# Substitutions in a minibinder against prefoldin subunit 4

The target is prefoldin subunit 4 from Araneoidea.

Target sequence: MTAKSDTDMHVSFEDQQKINKFARHNARLDDIVEELKSKENELQALEDAESDLMLSEDKDKITFRIGDVFVFVSVDDAQQMIEEKKENVSLDAKALRDQQAAVKQMITRIKFIFNSKFH

Starting binder sequence: MSEVGKLHAEYSKSRTLEEYQKVFKKMKALEKKMEGDKSTAADLLQMMIKGAKGNIKQFKANQ

Computed backbone of the complex, before any changes:
Amino acid sequence: MTAKSDTDMHVSFEDQQKINKFARHNARLDDIVEELKSKENELQALEDAESDLMLSEDKDKITFRIGDVFVFVSVDDAQQMIEEKKENVSLDAKALRDQQAAVKQMITRIKFIFNSKFH
Amino acid sequence: MSEVGKLHAEYSKSRTLEEYQKVFKKMKALEKKMEGDKSTAADLLQMMIKGAKGNIKQFKANQ
């Protein structure tokens, strides 16, 4: 009934749902940003560890930390473990960036629809 | 929980004219504090301001 140009009297249930959906997606974006920072920090630490091992002349087994676990492995095995972990962390970061883009797109659509009604 | 998120929670719990008026006042204060902010949080705040205005007008029209 009421024209969309004068809608301050007509905050519908659907309008409230759009606000709530926007809020949930906005909270998800905050979470993604924090997770990406953690992944970027982890990747940097792995790159530093890889550089340290590349400068090593030892062929013997070393005590190597990966995450919360210490393992007794060769330098070559430690390098392979680091490369595998770097790949996995990079894939996780890419998935998070894809999720971030999708959530941003949904937020943009919700904002556009809501604002078209309320000018 | 962010400032805008806290206001969203308060807005979502509001039921009476007085409650909507209280949260609306807080929204306008935060809007001034966030002047120039172009984040998605600022967008949410503007959506809630428009929603709260509608809620208040509906209550006053029914009195």
């Amino acid at each position: 009934m009421t024209a969309k140009s004068d809608t301050d009297m007509h905050v519908s249930f659907e309008d409230q749902q759009k606000i709530n959906k926007f809020a949930r997606h906005n909270a998800r974006l905050d979470d993604i940003v924090e997770e990406l920072k953690s992944k970027e920090n982890e990747l940097q630490a792995l790159e530093d560890a890889e550089s340290d091992l590349m400068l090593s002349e030892d062929k013997d087994k070393i005590t190597f930390r990966i995450g919360d676990v210490f393992v007794f492995v060769s330098v070559d095995d430690a390098q392979q473990m680091i490369e595998e972990k770097k790949e996995n962390v990079s894939l996780d970061a890419k998935a998070l960036r894809d999720q971030q883009a999708a959530v941003k797109q949904m937020i943009t659509r919700i904002k556009f629809i809501f604002n078209s009604k309320f000018h | 929980m962010s400032e805008v998120g806290k206001l969203h929670a308060e807005y979502s719990k509001s039921r009476t004219l007085e409650e909507y008026q209280k949260v609306f006042k807080k929204m306008k204060a935060l809007e001034k504090k966030m002047e120039g902010d172009k984040s998605t949080a600022a967008d949410l705040l503007q959506m809630m301001i428009k929603g709260a205005k509608g809620n208040i007008k509906q209550f006053k029209a029914n009195q």

All structures and binding effects described here are computed predictions, not measurements.

1. Is the Met47Phe variant worse at binding than the baseline, the best design so far, which here is the starting binder? Prediction: Yes, worse. Met47, in the binder's third helix, rests against the target's hydrophobic Ile19, Phe22 and Phe114. With phenylalanine there, the binder cannot be placed reliably on the target. A rigid ring may fit this patch less well than a flexible methionine.

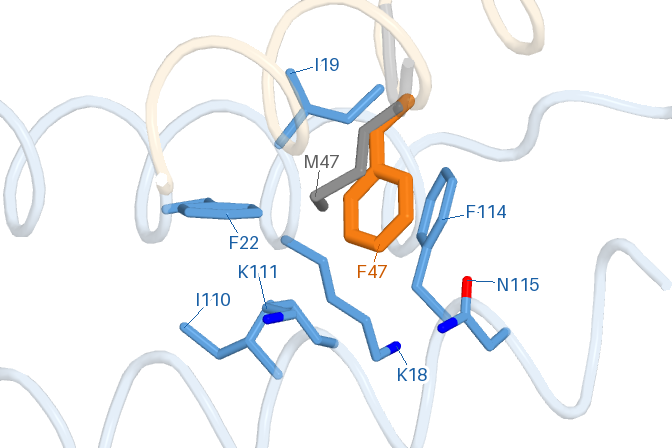
Met47Phe, with the old side chain in gray, the new one in orange and target residues, including Ile19, Phe22 and Phe114, in blue. Here and below, any dashes link polar atoms that lie close in one sampled model; the discussion ignores those that don't recur across predictions.

2. Would Gln58Trp be a gain or a loss for binding to the target? Prediction: A loss. Gln58, late in the binder's third helix, only grazes the target's loop residues His10 and Val11, and the variant's binding position is uncertain. Tryptophan may be too bulky to sit beside this loop. The starting design remains the baseline.

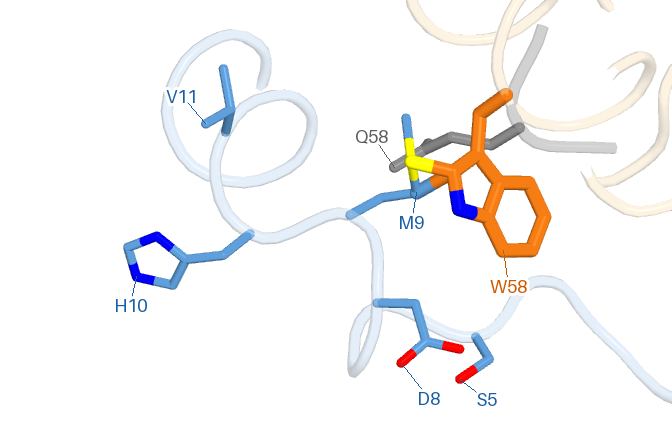
Gln58Trp with target residues including Met9, His10 and Val11.

3. Does Lys50Ile favour binding or disfavour it? Prediction: It strongly favours it. In the binder's third helix, Lys50 lies against target Phe114 and hydrogen-bonds to target Asn115. Isoleucine gives up that bond but contacts both Phe114 and Phe118 of the target. A branched hydrocarbon probably suits these aromatic rings better than a charged side chain, which is costly to shield from water. The Lys50Ile variant becomes the baseline.

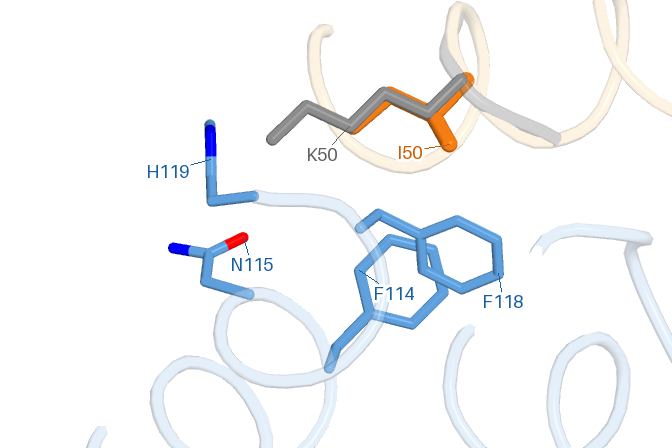
Lys50Ile with target Phe114, Asn115, Phe118 and His119.

4. Is the Met47Ser variant worse at binding than the baseline? Prediction: Yes, worse. The binder's Met47 reaches target Ile19, Phe22 and Phe114, whereas serine makes no lasting contact and the binder sits differently. Serine is probably too short and polar to cover this patch.

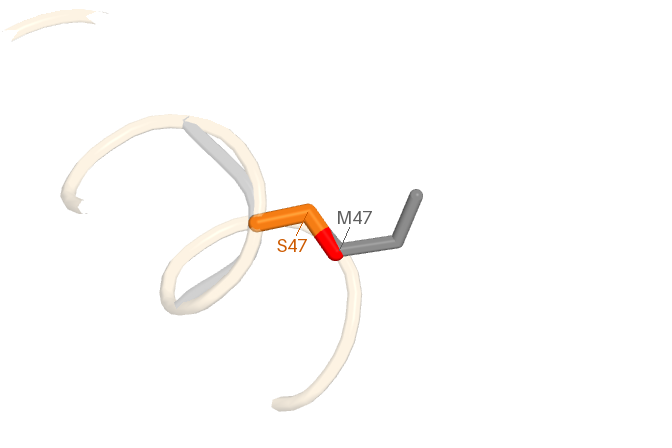
Met47Ser, with the old binder laid onto the new pose and no target residue near enough to draw.

5. Would Gly54Glu be a gain or a loss for binding? Prediction: A large loss. Gly54, in the binder's third helix, just brushes target Val11, and with glutamate no dependable complex emerges. Having no side chain, glycine may leave room for the target's loop, while glutamate would put bulk and charge beside a nonpolar residue.

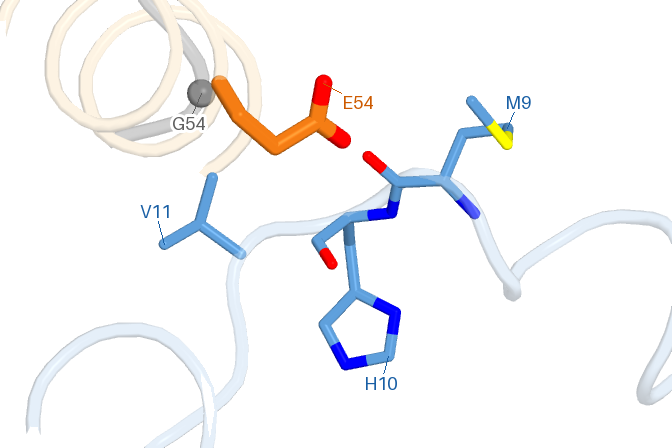
Gly54Glu laid onto the earlier design's pose, with target Met9, His10 and Val11.

6. Does Met47Gln favour binding or disfavour it? Prediction: It strongly disfavours it. The methionine's contacts with target Ile19, Phe22 and Phe114 disappear, glutamine finds no steady partner, and the binder changes position. Glutamine is about as long as methionine, which suggests that this site needs nonpolar character as well as reach.

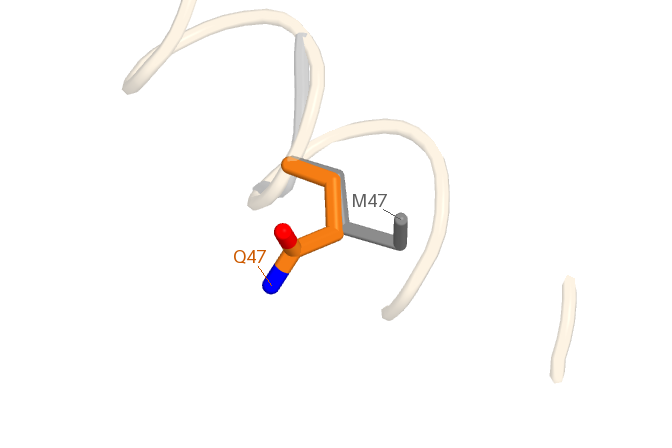
Met47Gln, with the old binder laid onto the new pose and no target residue near enough to draw.

7. Is the Met47Gly variant worse at binding than the baseline? Prediction: Yes, far worse. Glycine removes the side chain that meets target Ile19, Phe22 and Phe114, leaving no consistent contact at this position, and the binder is placed differently. The patch presumably goes unfilled, and glycine may also loosen the helix.

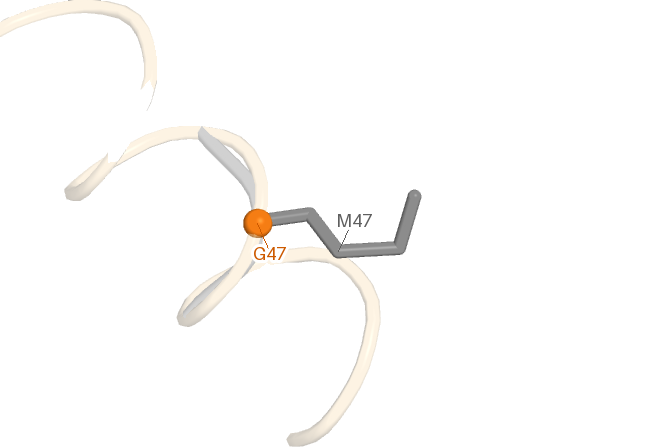
Met47Gly, with the old binder laid onto the new pose and no target residue near enough to draw.

8. Would Leu44Met be a gain or a loss for binding? Prediction: A large loss. Leu44, in the binder's third helix, nestles against target Phe22 and Ala23, while the variant has no trustworthy placement. Both side chains are hydrophobic, so leucine's compact, branched shape may be what matters. The baseline still carries only Lys50Ile.

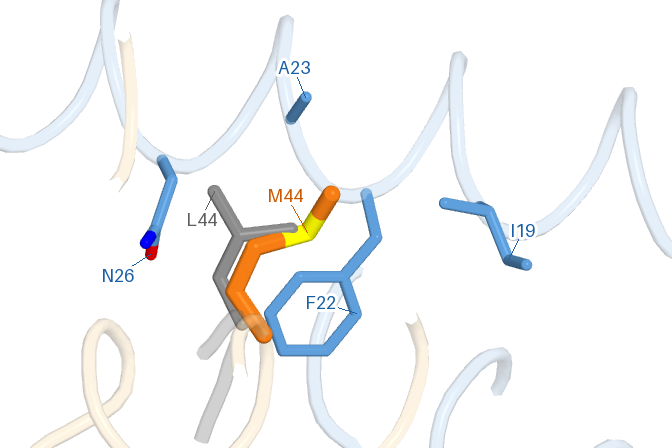
Leu44Met with target Ile19, Phe22, Ala23 and Asn26.

9. Does Gly51Phe favour binding or disfavour it? Prediction: It favours it. Gly51, in the binder's third helix, scarcely reaches target Val11, Gln16 and Ile19. Phenylalanine presses against all of them and against target Asp15, apparently filling a vacant space. In the first helix, the binder's Tyr11 loses its hydrogen bond to target Gln16 and its packing against target Gln16 and Ile19, but the new ring seems to more than compensate. Lys50Ile/Gly51Phe becomes the baseline.

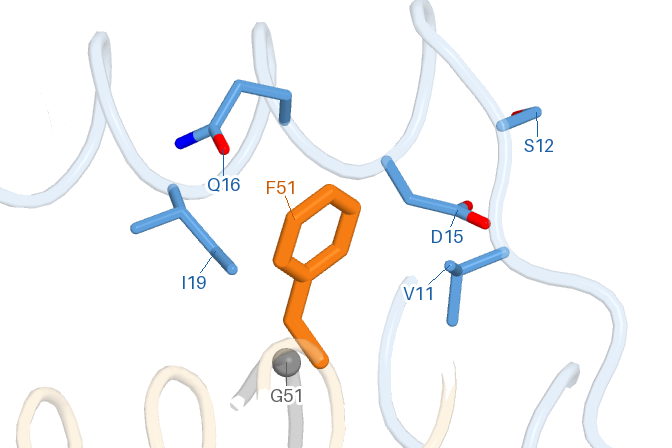
Gly51Phe with target Val11, Ser12, Asp15, Gln16 and Ile19.

10. Is the Leu44Glu variant worse at binding than the baseline? Prediction: Yes, much worse. Where the binder's Leu44 meets target Phe22 and Ala23, glutamate leaves the whole arrangement in doubt. Neither target side chain can pair with a negative charge, so burying one there is likely to be costly.

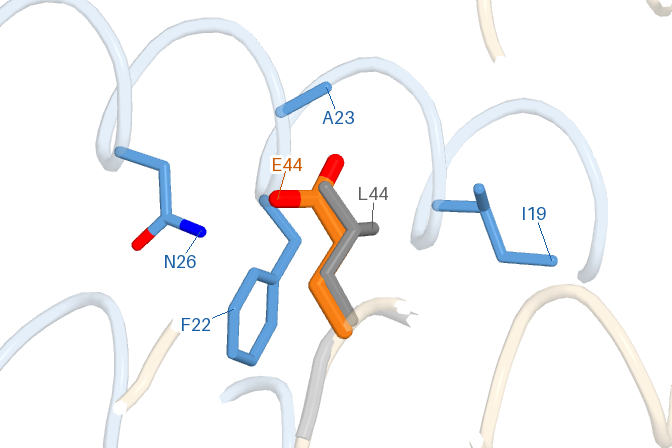
Leu44Glu laid onto the earlier design's pose, with target Ile19, Phe22, Ala23 and Asn26.

11. Would Phe51Leu be a gain or a loss for binding? Prediction: A loss. Leucine keeps the contacts with target Val11, Asp15 and Ile19, drops target Gln16, and adds target Phe114 and Phe118. The binder's Leu44 and Met48 also gain contact with target Ile19, and its Asn55 with target Val11, while its Thr40 loses a backbone hydrogen bond to target Asn26. These mixed changes do not clearly explain the result, though the broader ring may fill the site better. Phe51 stays.

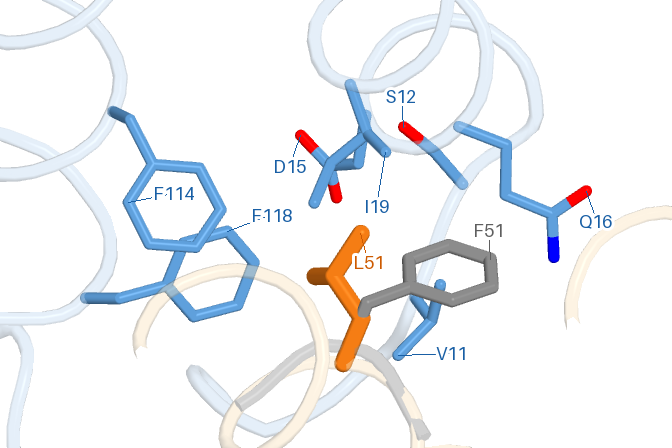
Phe51Leu with target residues including Val11, Asp15, Gln16, Ile19, Phe114 and Phe118.

12. Does Lys57Met favour binding or disfavour it? Prediction: It strongly disfavours it. Lys57, in the binder's third helix, lies against target Met9 in the starting design but only skims target Thr7 in the baseline. With methionine, the complex cannot be modelled with confidence. So faint a contact does not explain so large an effect.

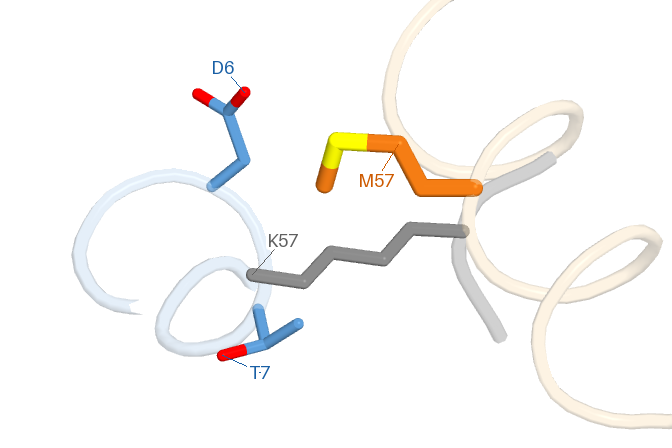
Lys57Met with target Asp6 and Thr7.

13. Is the Leu44Phe variant worse at binding than the baseline? Prediction: Yes, far worse. Phenylalanine retains leucine's contacts with target Phe22 and Ala23 and adds target Ile19, but the backbone hydrogen bond from binder Thr40 to target Asn26 is lost. The larger ring may nudge this end of the helix out of place, so touching more of the target need not mean fitting it better.

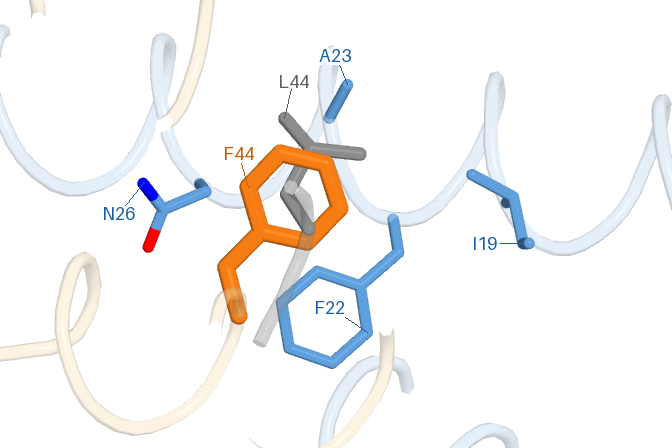
Leu44Phe with target Ile19, Phe22, Ala23 and Asn26.

14. Would Met47Pro be a gain or a loss for binding? Prediction: A large loss. Without the methionine that spans target Ile19, Phe22 and Phe114, the binder finds no convincing position. Proline lacks both methionine's reach and the backbone amide hydrogen that a helix uses, so it may also distort the third helix.

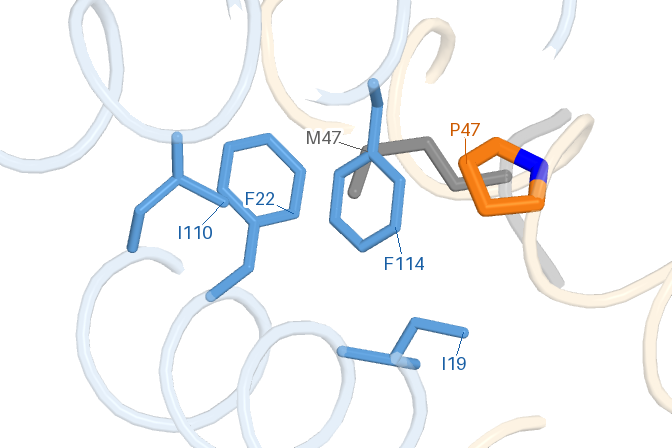
Met47Pro with target Ile19, Phe22, Ile110 and Phe114.

15. Does Phe51Arg favour binding or disfavour it? Prediction: It strongly disfavours it. The binder's Phe51 sits among target Val11, Asp15, Gln16 and Ile19, whereas the arginine variant has no well-defined binding mode. Arginine could in principle pair with the aspartate, but its charge is probably ill suited to the neighbouring valine and isoleucine.

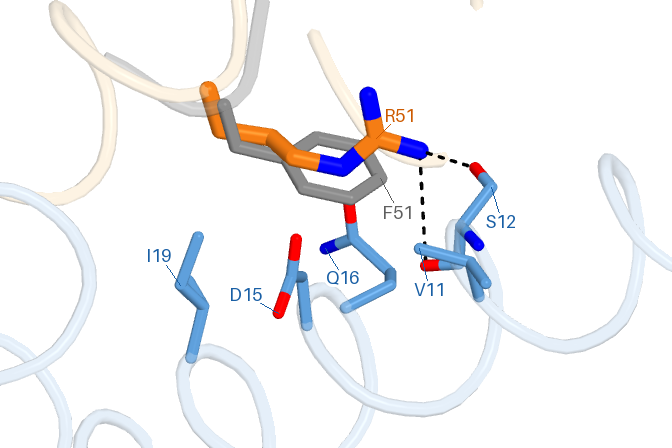
Phe51Arg with target Val11, Ser12, Asp15, Gln16 and Ile19.

16. Is the Ser12Asn variant worse at binding than the baseline? Prediction: No, they're comparable. Ser12, in the binder's first helix, makes only glancing contact with target Asn20, while asparagine hydrogen-bonds to target Gln16 and Asn20. These bonds may simply replace ones that the same groups make with water. The substitution is not carried forward.

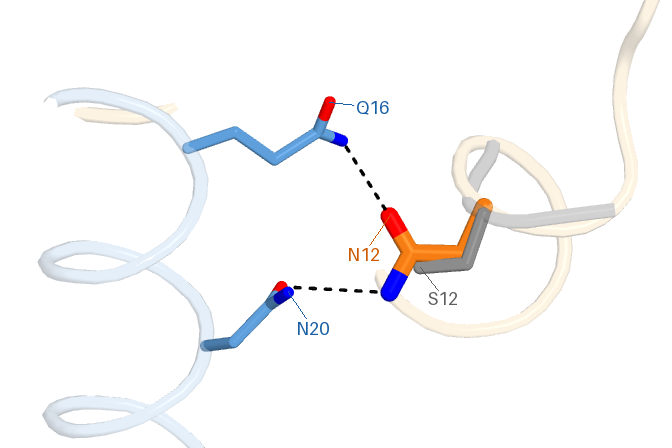
Ser12Asn with target Gln16 and Asn20.

17. Would Asp43Glu be a gain or a loss for binding? Prediction: Neither one. At this position in the binder's third helix, either acid lies against target Lys111 and forms a salt bridge with it. The flexible lysine can probably accommodate both lengths. Binder Gln58 gains a hydrogen bond to target His10 with no evident benefit, and the baseline keeps Asp43.

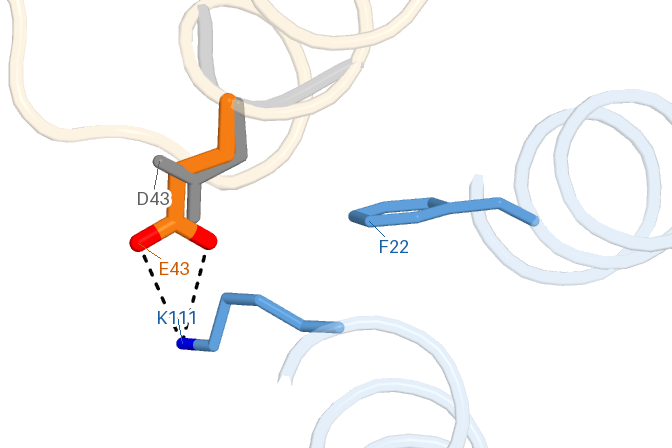
Asp43Glu with target Phe22 and Lys111.

18. Does Tyr11Asn favour binding or disfavour it? Prediction: Neither, it seems. With Gly51Phe in place, Tyr11 in the binder's first helix hardly meets target Gln16, so there is probably little to lose. Asparagine makes no persistent target contact, while binder Gln58 gains a hydrogen bond to target His10. The baseline is unchanged.

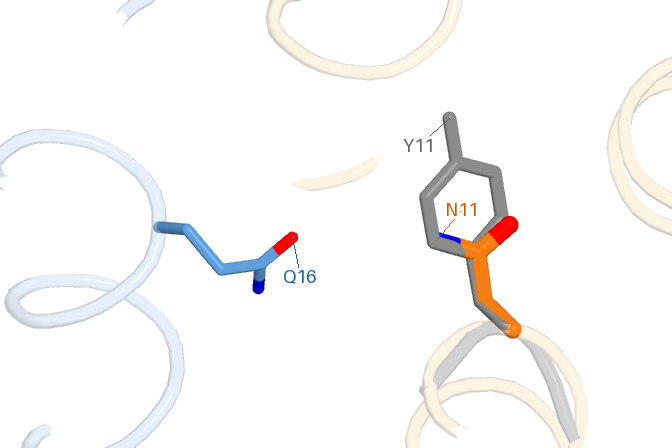
Tyr11Asn with target Gln16.

The best design overall is Lys50Ile/Gly51Phe, which is predicted to bind far better than the starting design and has a confidently modelled interface.

Final binder sequence: MSEVGKLHAEYSKSRTLEEYQKVFKKMKALEKKMEGDKSTAADLLQMMIIFAKGNIKQFKANQ

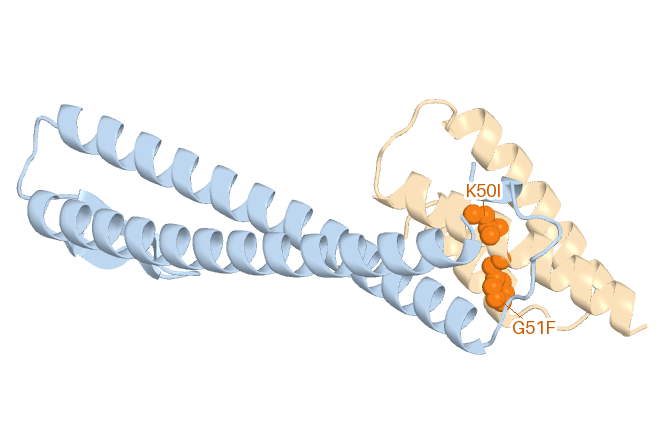
The whole final complex, with the target in pale blue, the binder in pale orange and the binder's Ile50 and Phe51 side chains as orange spheres.

For this target, the predictions favour a closely fitting hydrophobic face on the binder's third helix. That means leucine at 44 against target Phe22 and Ala23, methionine at 47 against target Ile19, Phe22 and Phe114, isoleucine at 50 against target Phe114 and Phe118, and phenylalanine at 51 among target Val11, Asp15, Gln16 and Ile19.

Polar residues surround this face in the model. Either acid serves at binder position 43, opposite target Lys111, and binder Gln58 rests against target His10 while hydrogen-bonding to the backbone of target Val11. The binder's His8 and Thr40 hydrogen-bond to target Asn20 and Asn26 respectively, and its Lys53 contacts target Met9, though no variant tests these positions. Asparagine at binder position 11 or 12 makes little predicted difference.

The predictions argue against glutamate at binder position 44, arginine at 51, and polar or helix-breaking residues at 47. Even the hydrophobic replacements tried for Leu44, Met47 and Phe51 are disfavoured, so shape appears to matter alongside hydrophobicity. Near the target's loop, they favour keeping the binder's Gly54, Lys57 and Gln58, each on the evidence of a single substitution: a residue that makes little contact is not necessarily free to change.